# Refining a minibinder against a Tenacibaculum McjB-domain protein

The target is the microcin J25-processing protein McjB C-terminal domain-containing protein from Tenacibaculum.

Target sequence: MKNLYDEFDECENQKNIKKAALEFRKLLEEEIKVIKNYEFDLFPRGSCLASSVLLSSFLEKRGFGVFKLVFSKRNEKTHAWLQNHSLYIDITADQFKDNKEKVIVEKKENSLFHRGFQIDNIRDVDRLDFYDKKLFDLEKIINSKSKLF

Starting binder: MAKKALEKILKELKKKGKKYEKKLTPEQKEAVEEAIEIAEDYLKKGVDSEEEFDEAFQEIMRAIKHVFPNSILGRQFFDALRRRYAEFRRAARQ

Computed backbone of the complex, before any changes:
């Protein structure tokens, strides 16, 4: 049984991760209008991987720890998001008709939306292999404009 | 190194295009053919720098991504192309 201190720490951490992800999503939406990359032409559609990679860097830089990429499929469609030991973090789920939230930060066991996906791989994020110059530029400008953490 | 990397991208496009020919819609087939032409045009003009390779890769991926944004079939193309891109990025860091 977890003690009350551990439960308060986990709740506060989850709330702070959601605040950071919301700020990140807002900044991303603004900056992809200026810095054009093929990954974001149909944002949020087709952007789940690139968005997750950028978000993982944003969260790690702010002390929220290391996240992994979750790769999945549902009904002939692919999707990807982040996880840590307890949470799913997804900032492109509003591309699906059965979800209206732009940002999901939930305990894995509580996520009805993600339960519908078949997970087929979980991998470390390797942004240096993934990034082109425009993705580096997006990371830099978003970090410079972030106000919360 | 940039030229070799783009030649590998072109080879991968042709390989996947042939492998999945019967599964592609007409629109998807046209997009793959366009991506092939883009790669060939860049190779003809010459690709000598990381920046030139990145520009070519952007245009190639843009040509095919809009017809496959979330599809399982599209993932087959993107994973293969991103692997070749990652090989180039790793080599460029050395």
């Amino acid at each position: 049984m977890k003690n009350l201190y551990d439960e308060f720490d986990e709740c506060e951490n989850q709330k702070n991760i959601k605040k950071a992800a919301l700020e990140f999503r807002k900044l991303l939406e603004e900056e992809i209008k200026v810095i054009k990359n093929y990954e974001f032409d149909l944002f949020p559609r087709g952007s789940c991987l690139a968005s997750s990679v950028l978000l993982s860097s944003f969260l790690e830089k702010r002390g929220f720890g290391v996240f992994k990429l979750v790769f999945s499929k549902r009904n002939e469609k692919t999707h990807a998001w982040l996880q840590n030991h307890s949470l799913y973090i997804d900032i492109t789920a509003d591309q699906f008709k059965d979800n209206k939230e732009k940002v999901i930060v939930e305990k894995k066991e509580n996520s009805l939306f993600h339960r519908g996906f078949q997970i087929d791989n979980i991998r470390d994020v390797d942004r240096l292999d993934f990034y082109d110059k425009k993705l580096f530029d997006l990371e830099k400008i978003i970090n410079s404009k972030s106000k919360l953490f | 190194m940039a030229k070799k990397a783009l030649e590998k991208i072109l080879k991968e496009l042709k390989k996947k295009g042939k492998k999945y020919e019967k599964k592609l819609t007409p629109e998807q087939k046209e997009a793959v053919e366009e991506a092939i032409e883009i790669a060939e045009d860049y190779l003809k003009k010459g690709v000598d720098s990381e920046e030139e390779f990145d520009e070519a890769f952007q245009e190639i991926m843009r040509a095919i991504k809009h017809v496959f944004p979330n599809s399982i079939l599209g993932r087959q193309f993107f994973d293969a192309l991103r692997r070749r891109y990652a090989e180039f990025r790793r080599a460029a860091r050395q």

Every structure here is computed, and every judgment of binding is drawn from those models without any measurement.

## Helices 3 and 4 against target Y38 and D129

The first candidate is K11A+H66Q+R89L+R93Q. Binder K11 has no lasting contact, and H66 grazes target L42. In helix 4, R89 lies against target D129 and hydrogen-bonds to the Y131 backbone, while R93 bonds to the L128 backbone and forms a salt bridge with D129. Predicted affinity holds level, so the starting binder stays. L89 finds target L128 and F136, perhaps making up in nonpolar packing for the lost polar bonds.

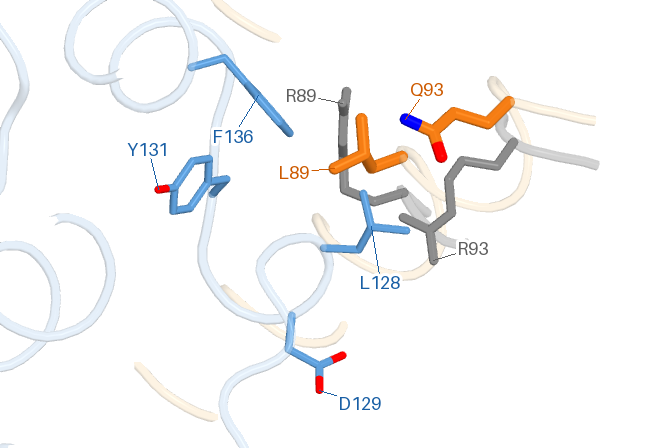
R89L and R93Q near target L128, D129, Y131 and F136, with old side chains gray, new ones orange and target residues blue. Throughout, dashed lines are the polar contacts of just the one model drawn; the discussion ignores those that don't recur across predictions.

Next comes F57I+Q58Y+N70H+R90K. Helix 3 residues F57 and Q58 rest on target Y38, loop residue N70 hydrogen-bonds to target G46, T78 and Q95, and R90 pairs with target D129. Predicted affinity falls steeply, and no reliable pose emerges. With three patches disturbed together, no single swap can be blamed.

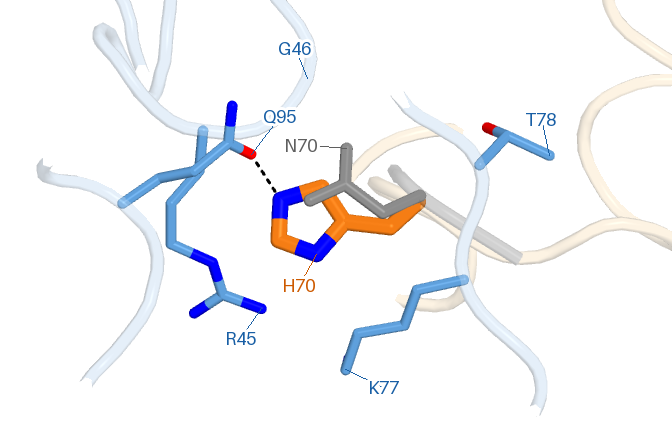
N70H beside target G46, T78 and Q95.

L6I+E51D alters residues in helices 1 and 3 that make no steady contact with the target. Predicted affinity is essentially unchanged, and neither swap is kept. D51 forms a salt bridge with target K133, but exposed charge pairs often add little because water competes for them.

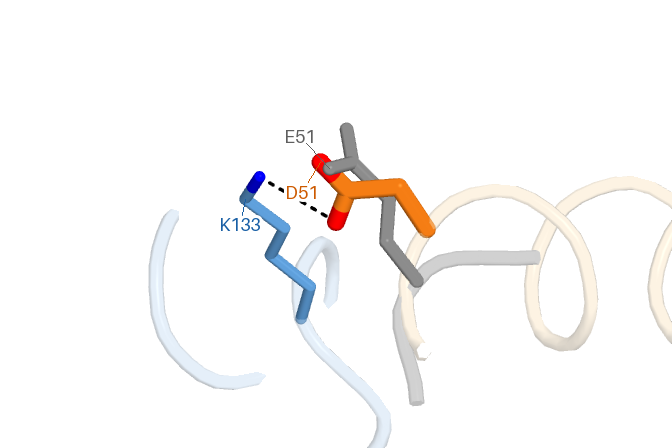
E51D beside target K133.

In Q58V+M61T+H66F+Y85H, the outgoing Q58 and M61 touch target Y38, H66 grazes target L42, and Y85 meets target D132 and the Y131 backbone. The result is a large fall in predicted affinity, with no trustworthy placement. Valine and threonine are short and branched, so they may both uncover Y38 and weaken helix 3.

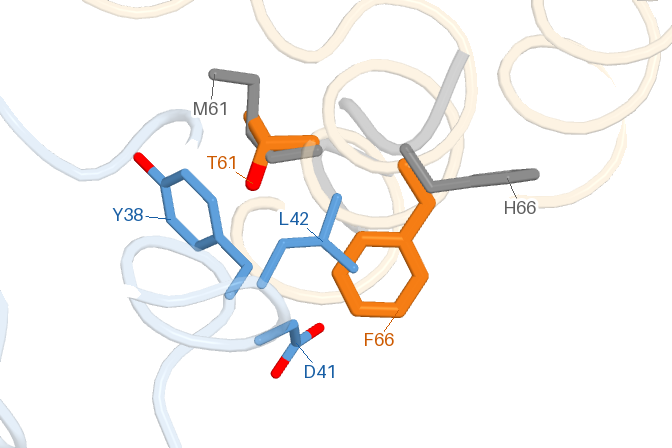
H66F and M61T near target Y38, D41 and L42, with the variant overlaid on the earlier design's pose.

## The loop near target T78 and the flanking helices

K65R+N70A+S71H+R75Y centers on the loop between helices 3 and 4. Binder K65 touches target Y38, E39 and G46, N70 makes its hydrogen bonds, S71 brushes target E76 and T78, and R75 reaches target S72, T78 and D120. Predicted affinity falls sharply. R65 keeps the E39 salt bridge and Y75 lies on target F71 and T78, but A70 retains only a backbone bond to T78. Losing asparagine's polar links may contribute.

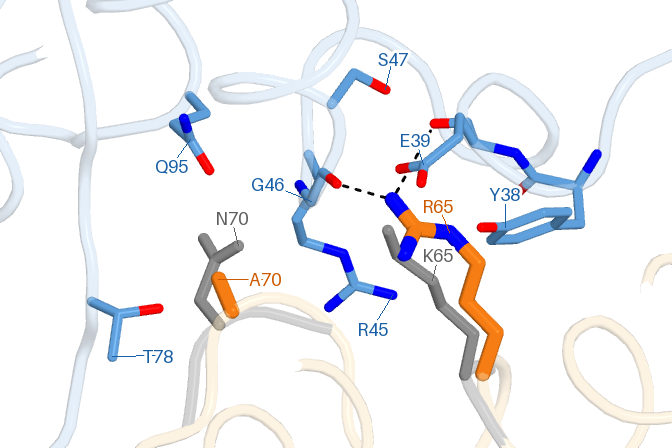
K65R and N70A among target Y38, E39, G46, T78 and Q95.

E55D+I72P pairs a noncontacting helix 3 position with I72, which sits on target K73, E76 and T78 and shares a backbone hydrogen bond with E76. Again predicted affinity falls a long way. Proline has no backbone NH, and both that bond and the K73 contact disappear. Aspartate also suits helices less well than glutamate, so the cause remains open.

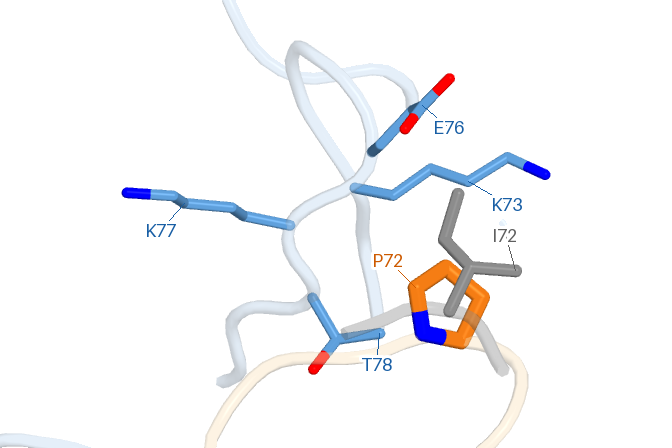
I72P near target K73, E76 and T78.

F57H+R90L replaces the binder ring on target Y38 and an arginine paired with target D129. Predicted affinity falls. H57 still touches Y38, while L90 shifts to target L128. A smaller, more polar ring or the missing salt bridge could be responsible.

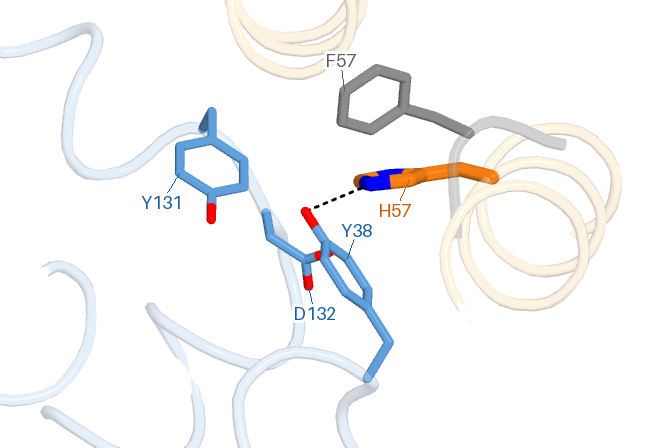
F57H near target Y38, Y131 and D132.

F57I+N70D+R75W+A86F revisits the Y38 contact and the loop region, and enlarges A86, which lies against target D129. A steep fall in predicted affinity follows. Yet D70 forms salt bridges with target R45 and K77, W75 spreads over target F71 and T78 to A80, and F86 covers target D129 to Y131. These additions may fail to offset I57 losing Y38 and I72 losing its backbone bond.

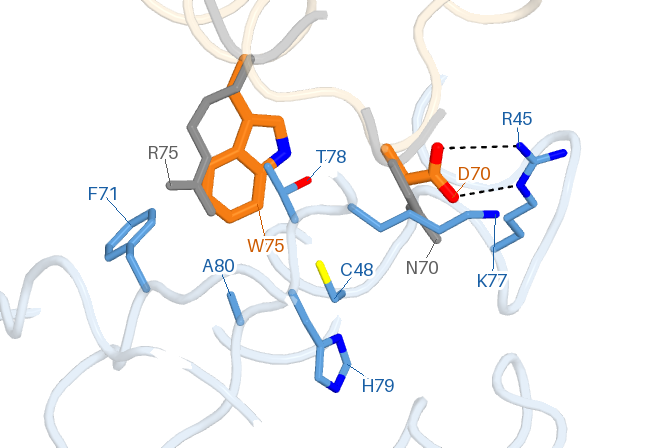
N70D and R75W among target R45, F71, K77, T78 and H79.

## Target Y38 and the stretch from L128 to K134

In E51D+F57Y+L81G+R83A, only F57, on target Y38, starts with a steady contact; L81 and R83 belong to helix 4. Predicted affinity rises, and this becomes the best design so far. Y57 preserves the aromatic packing, hydrogen-bonds to Y38 and touches target D132. Nearby, binder D54 gains contacts with target K133 and K134, though it also approaches the like-charged D132. The tyrosine hydroxyl is a plausible contributor, but all four swaps go forward without any being tested alone.

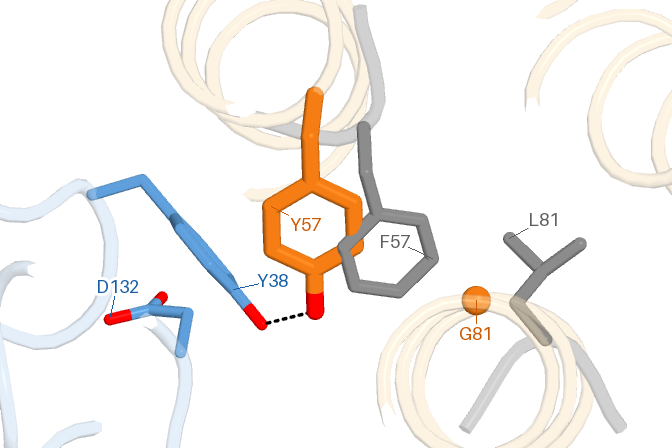
F57Y and L81G, with target Y38 and D132.

On that background, L6I+R89L changes noncontacting L6 and R89, which now lies against target F136. Predicted affinity rises again, and both swaps join the best design so far. L89 settles on target L128, a natural nonpolar partner, while binder D51 and F78 pick up target K133 and Y38. Both swaps appeared in earlier candidates that brought no gain, so their value seems to depend on context.

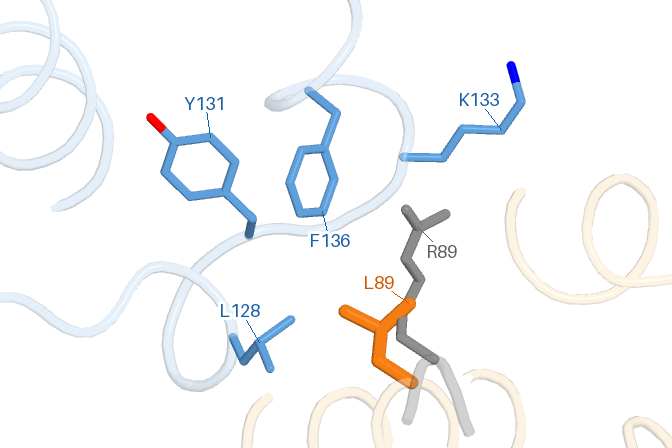
R89L near target L128, Y131, K133 and F136.

D51K+A86V alters the binder residues touching target K133 and D129, respectively. Predicted affinity falls heavily. V86 keeps its contact, but both K51 and D54 part from K133. Repulsion between the lysines is a likely factor, and valine may also fit poorly at 86.

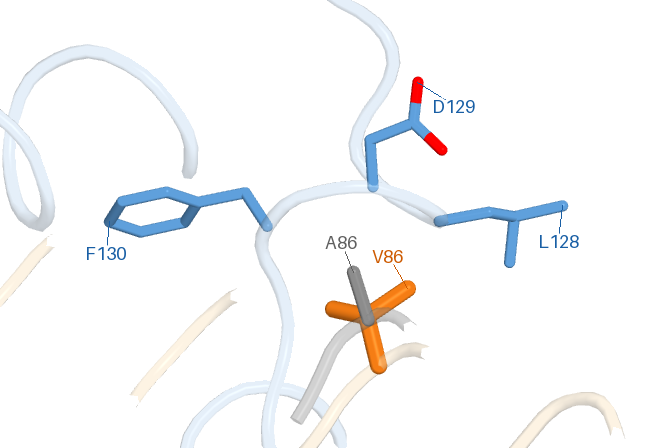
A86V beside target L128, D129 and F130.

D54R+K65V+L89V+R90W changes three charged partners: D54 pairs with target K134, K65 with E39, and R90 with D126 and D129. It also shortens the leucine on target L128. Predicted affinity falls far, and the complex cannot be modelled with confidence. Removing so many complementary charges, while putting arginine beside target lysines, is a reasonable explanation.

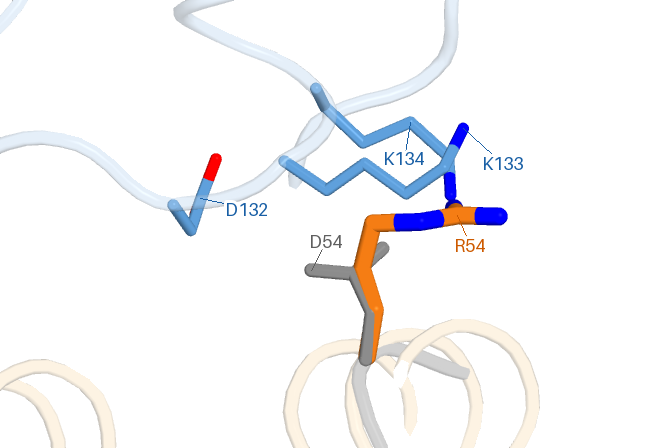
D54R near target D132, K133 and K134, with the variant overlaid on the earlier design's pose.

D51S+D54S+Y57L+S71D replaces both aspartates near target K133, the tyrosine on target Y38, and a loop serine that brushes target E76 and T78. For this candidate, predicted affinity falls markedly. S54 still touches K133 but lacks the K134 salt bridge, and L57 leaves Y38 altogether. As with isoleucine earlier, an aliphatic side chain seems a poor substitute for the ring.

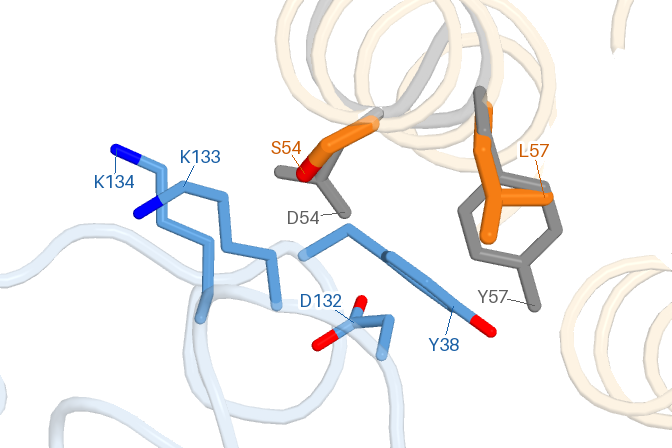
D54S and Y57L among target Y38, D132, K133 and K134.

## Along helix 3 and into helix 4

I64L+H66Q changes noncontacting I64 and H66, which now rests on target L42. Predicted affinity stays about the same, so the best design so far stands. Q66 hydrogen-bonds to target D41 instead, apparently an even trade.

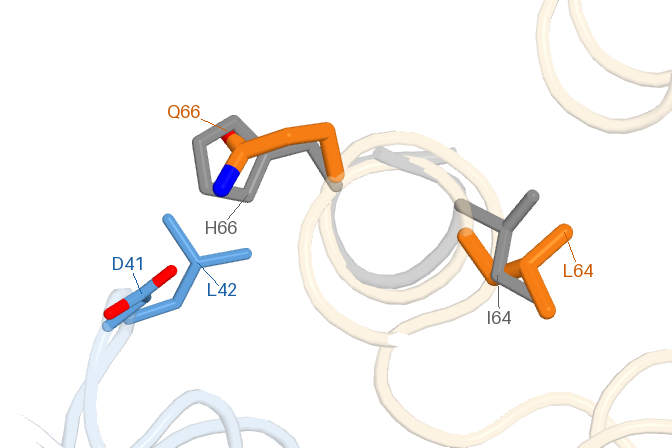
H66Q and I64L, with target D41 and L42.

D54S+I72P+R75D+R93Q removes D54's salt bridge to target K134 and replaces I72 on target K73, E76 and T78, R75 on target F71 and T78, and R93 on target L128. Predicted affinity shows no clear change, and the swaps are set aside. S54 and P72 keep some packing, Q93 only skims L128, and D75 hydrogen-bonds to T78. The contacts do not readily explain this tolerance. It does show that D54S and I72P, both seen in much weaker-ranked candidates, are not always costly.

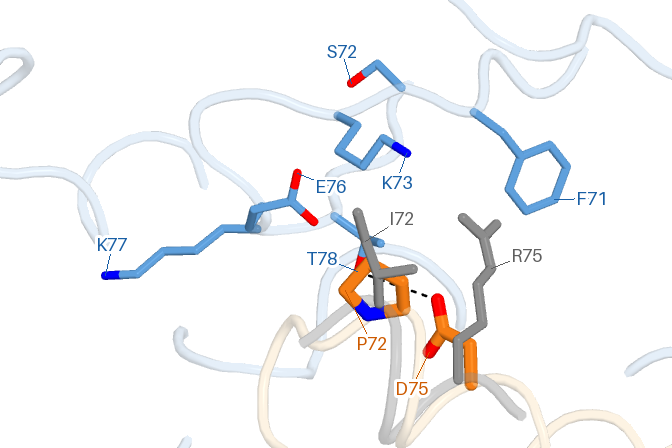
I72P and R75D near target F71, K73, E76 and T78.

Y57W+Q58F changes neighbors in helix 3. Y57 touches target Y38 and D132, while Q58 lies against target N37 and K134 and hydrogen-bonds to D132 and the Y38 backbone. Predicted affinity falls drastically, leaving no dependable pose. The larger rings may crowd the site, and phenylalanine cannot make glutamine's hydrogen bonds.

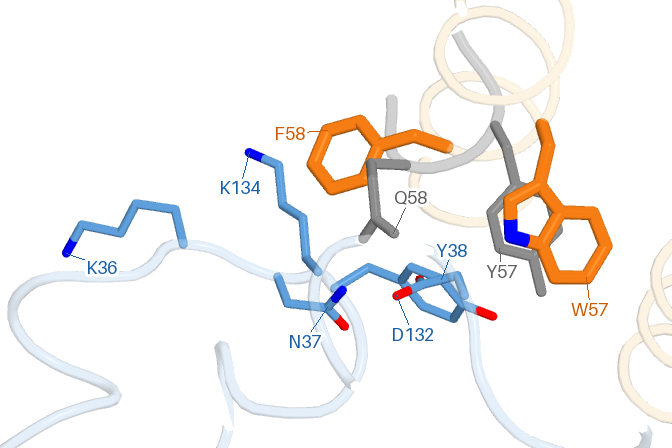
Q58F and Y57W near target N37, Y38, D132 and K134.

## What the predictions favor

The best design overall carries L6I+E51D+F57Y+L81G+R83A+R89L. It has higher predicted affinity than the starting binder and a confidently modelled interface.

Final binder: MAKKAIEKILKELKKKGKKYEKKLTPEQKEAVEEAIEIAEDYLKKGVDSEDEFDEAYQEIMRAIKHVFPNSILGRQFFDAGRARYAEFLRAARQ

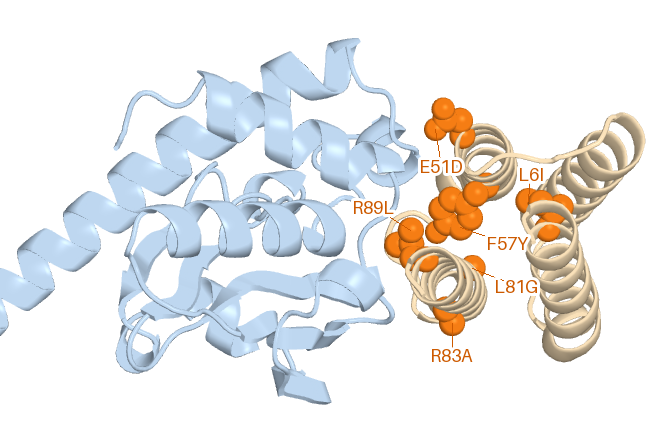
The whole final complex, with the target pale blue, the binder pale orange and side chains that differ from the start as orange spheres.

Because the swaps come in groups, preferences at single positions are inferences. The predictions favor surrounding target Y38 with binder Y57, Q58, M61, R62, K65 and F78. Position 57 does best with tyrosine, which offers both a ring and a hydroxyl; candidates with aliphatic residues, histidine or tryptophan there all rank lower. So do all those that replace Q58 or N70, suggesting that these hydrogen-bonding amides are worth keeping.

Elsewhere, the models favor matching the local chemistry: positive binder residues at 62, 65, 82 and 90 for target D41, E39, D126 and D129, a small alanine at 86, and leucine at 89 against target L128. Aspartates at 51 and 54 suit target K133 and K134, although D54 can be spared in one combination. Positions 66, 72, 75 and 93 allow change in some settings.

The predictions argue against positive charge near target K133 and K134, against paired bulky rings at 57 and 58, and against trading the Y38 contacts for extra packing elsewhere.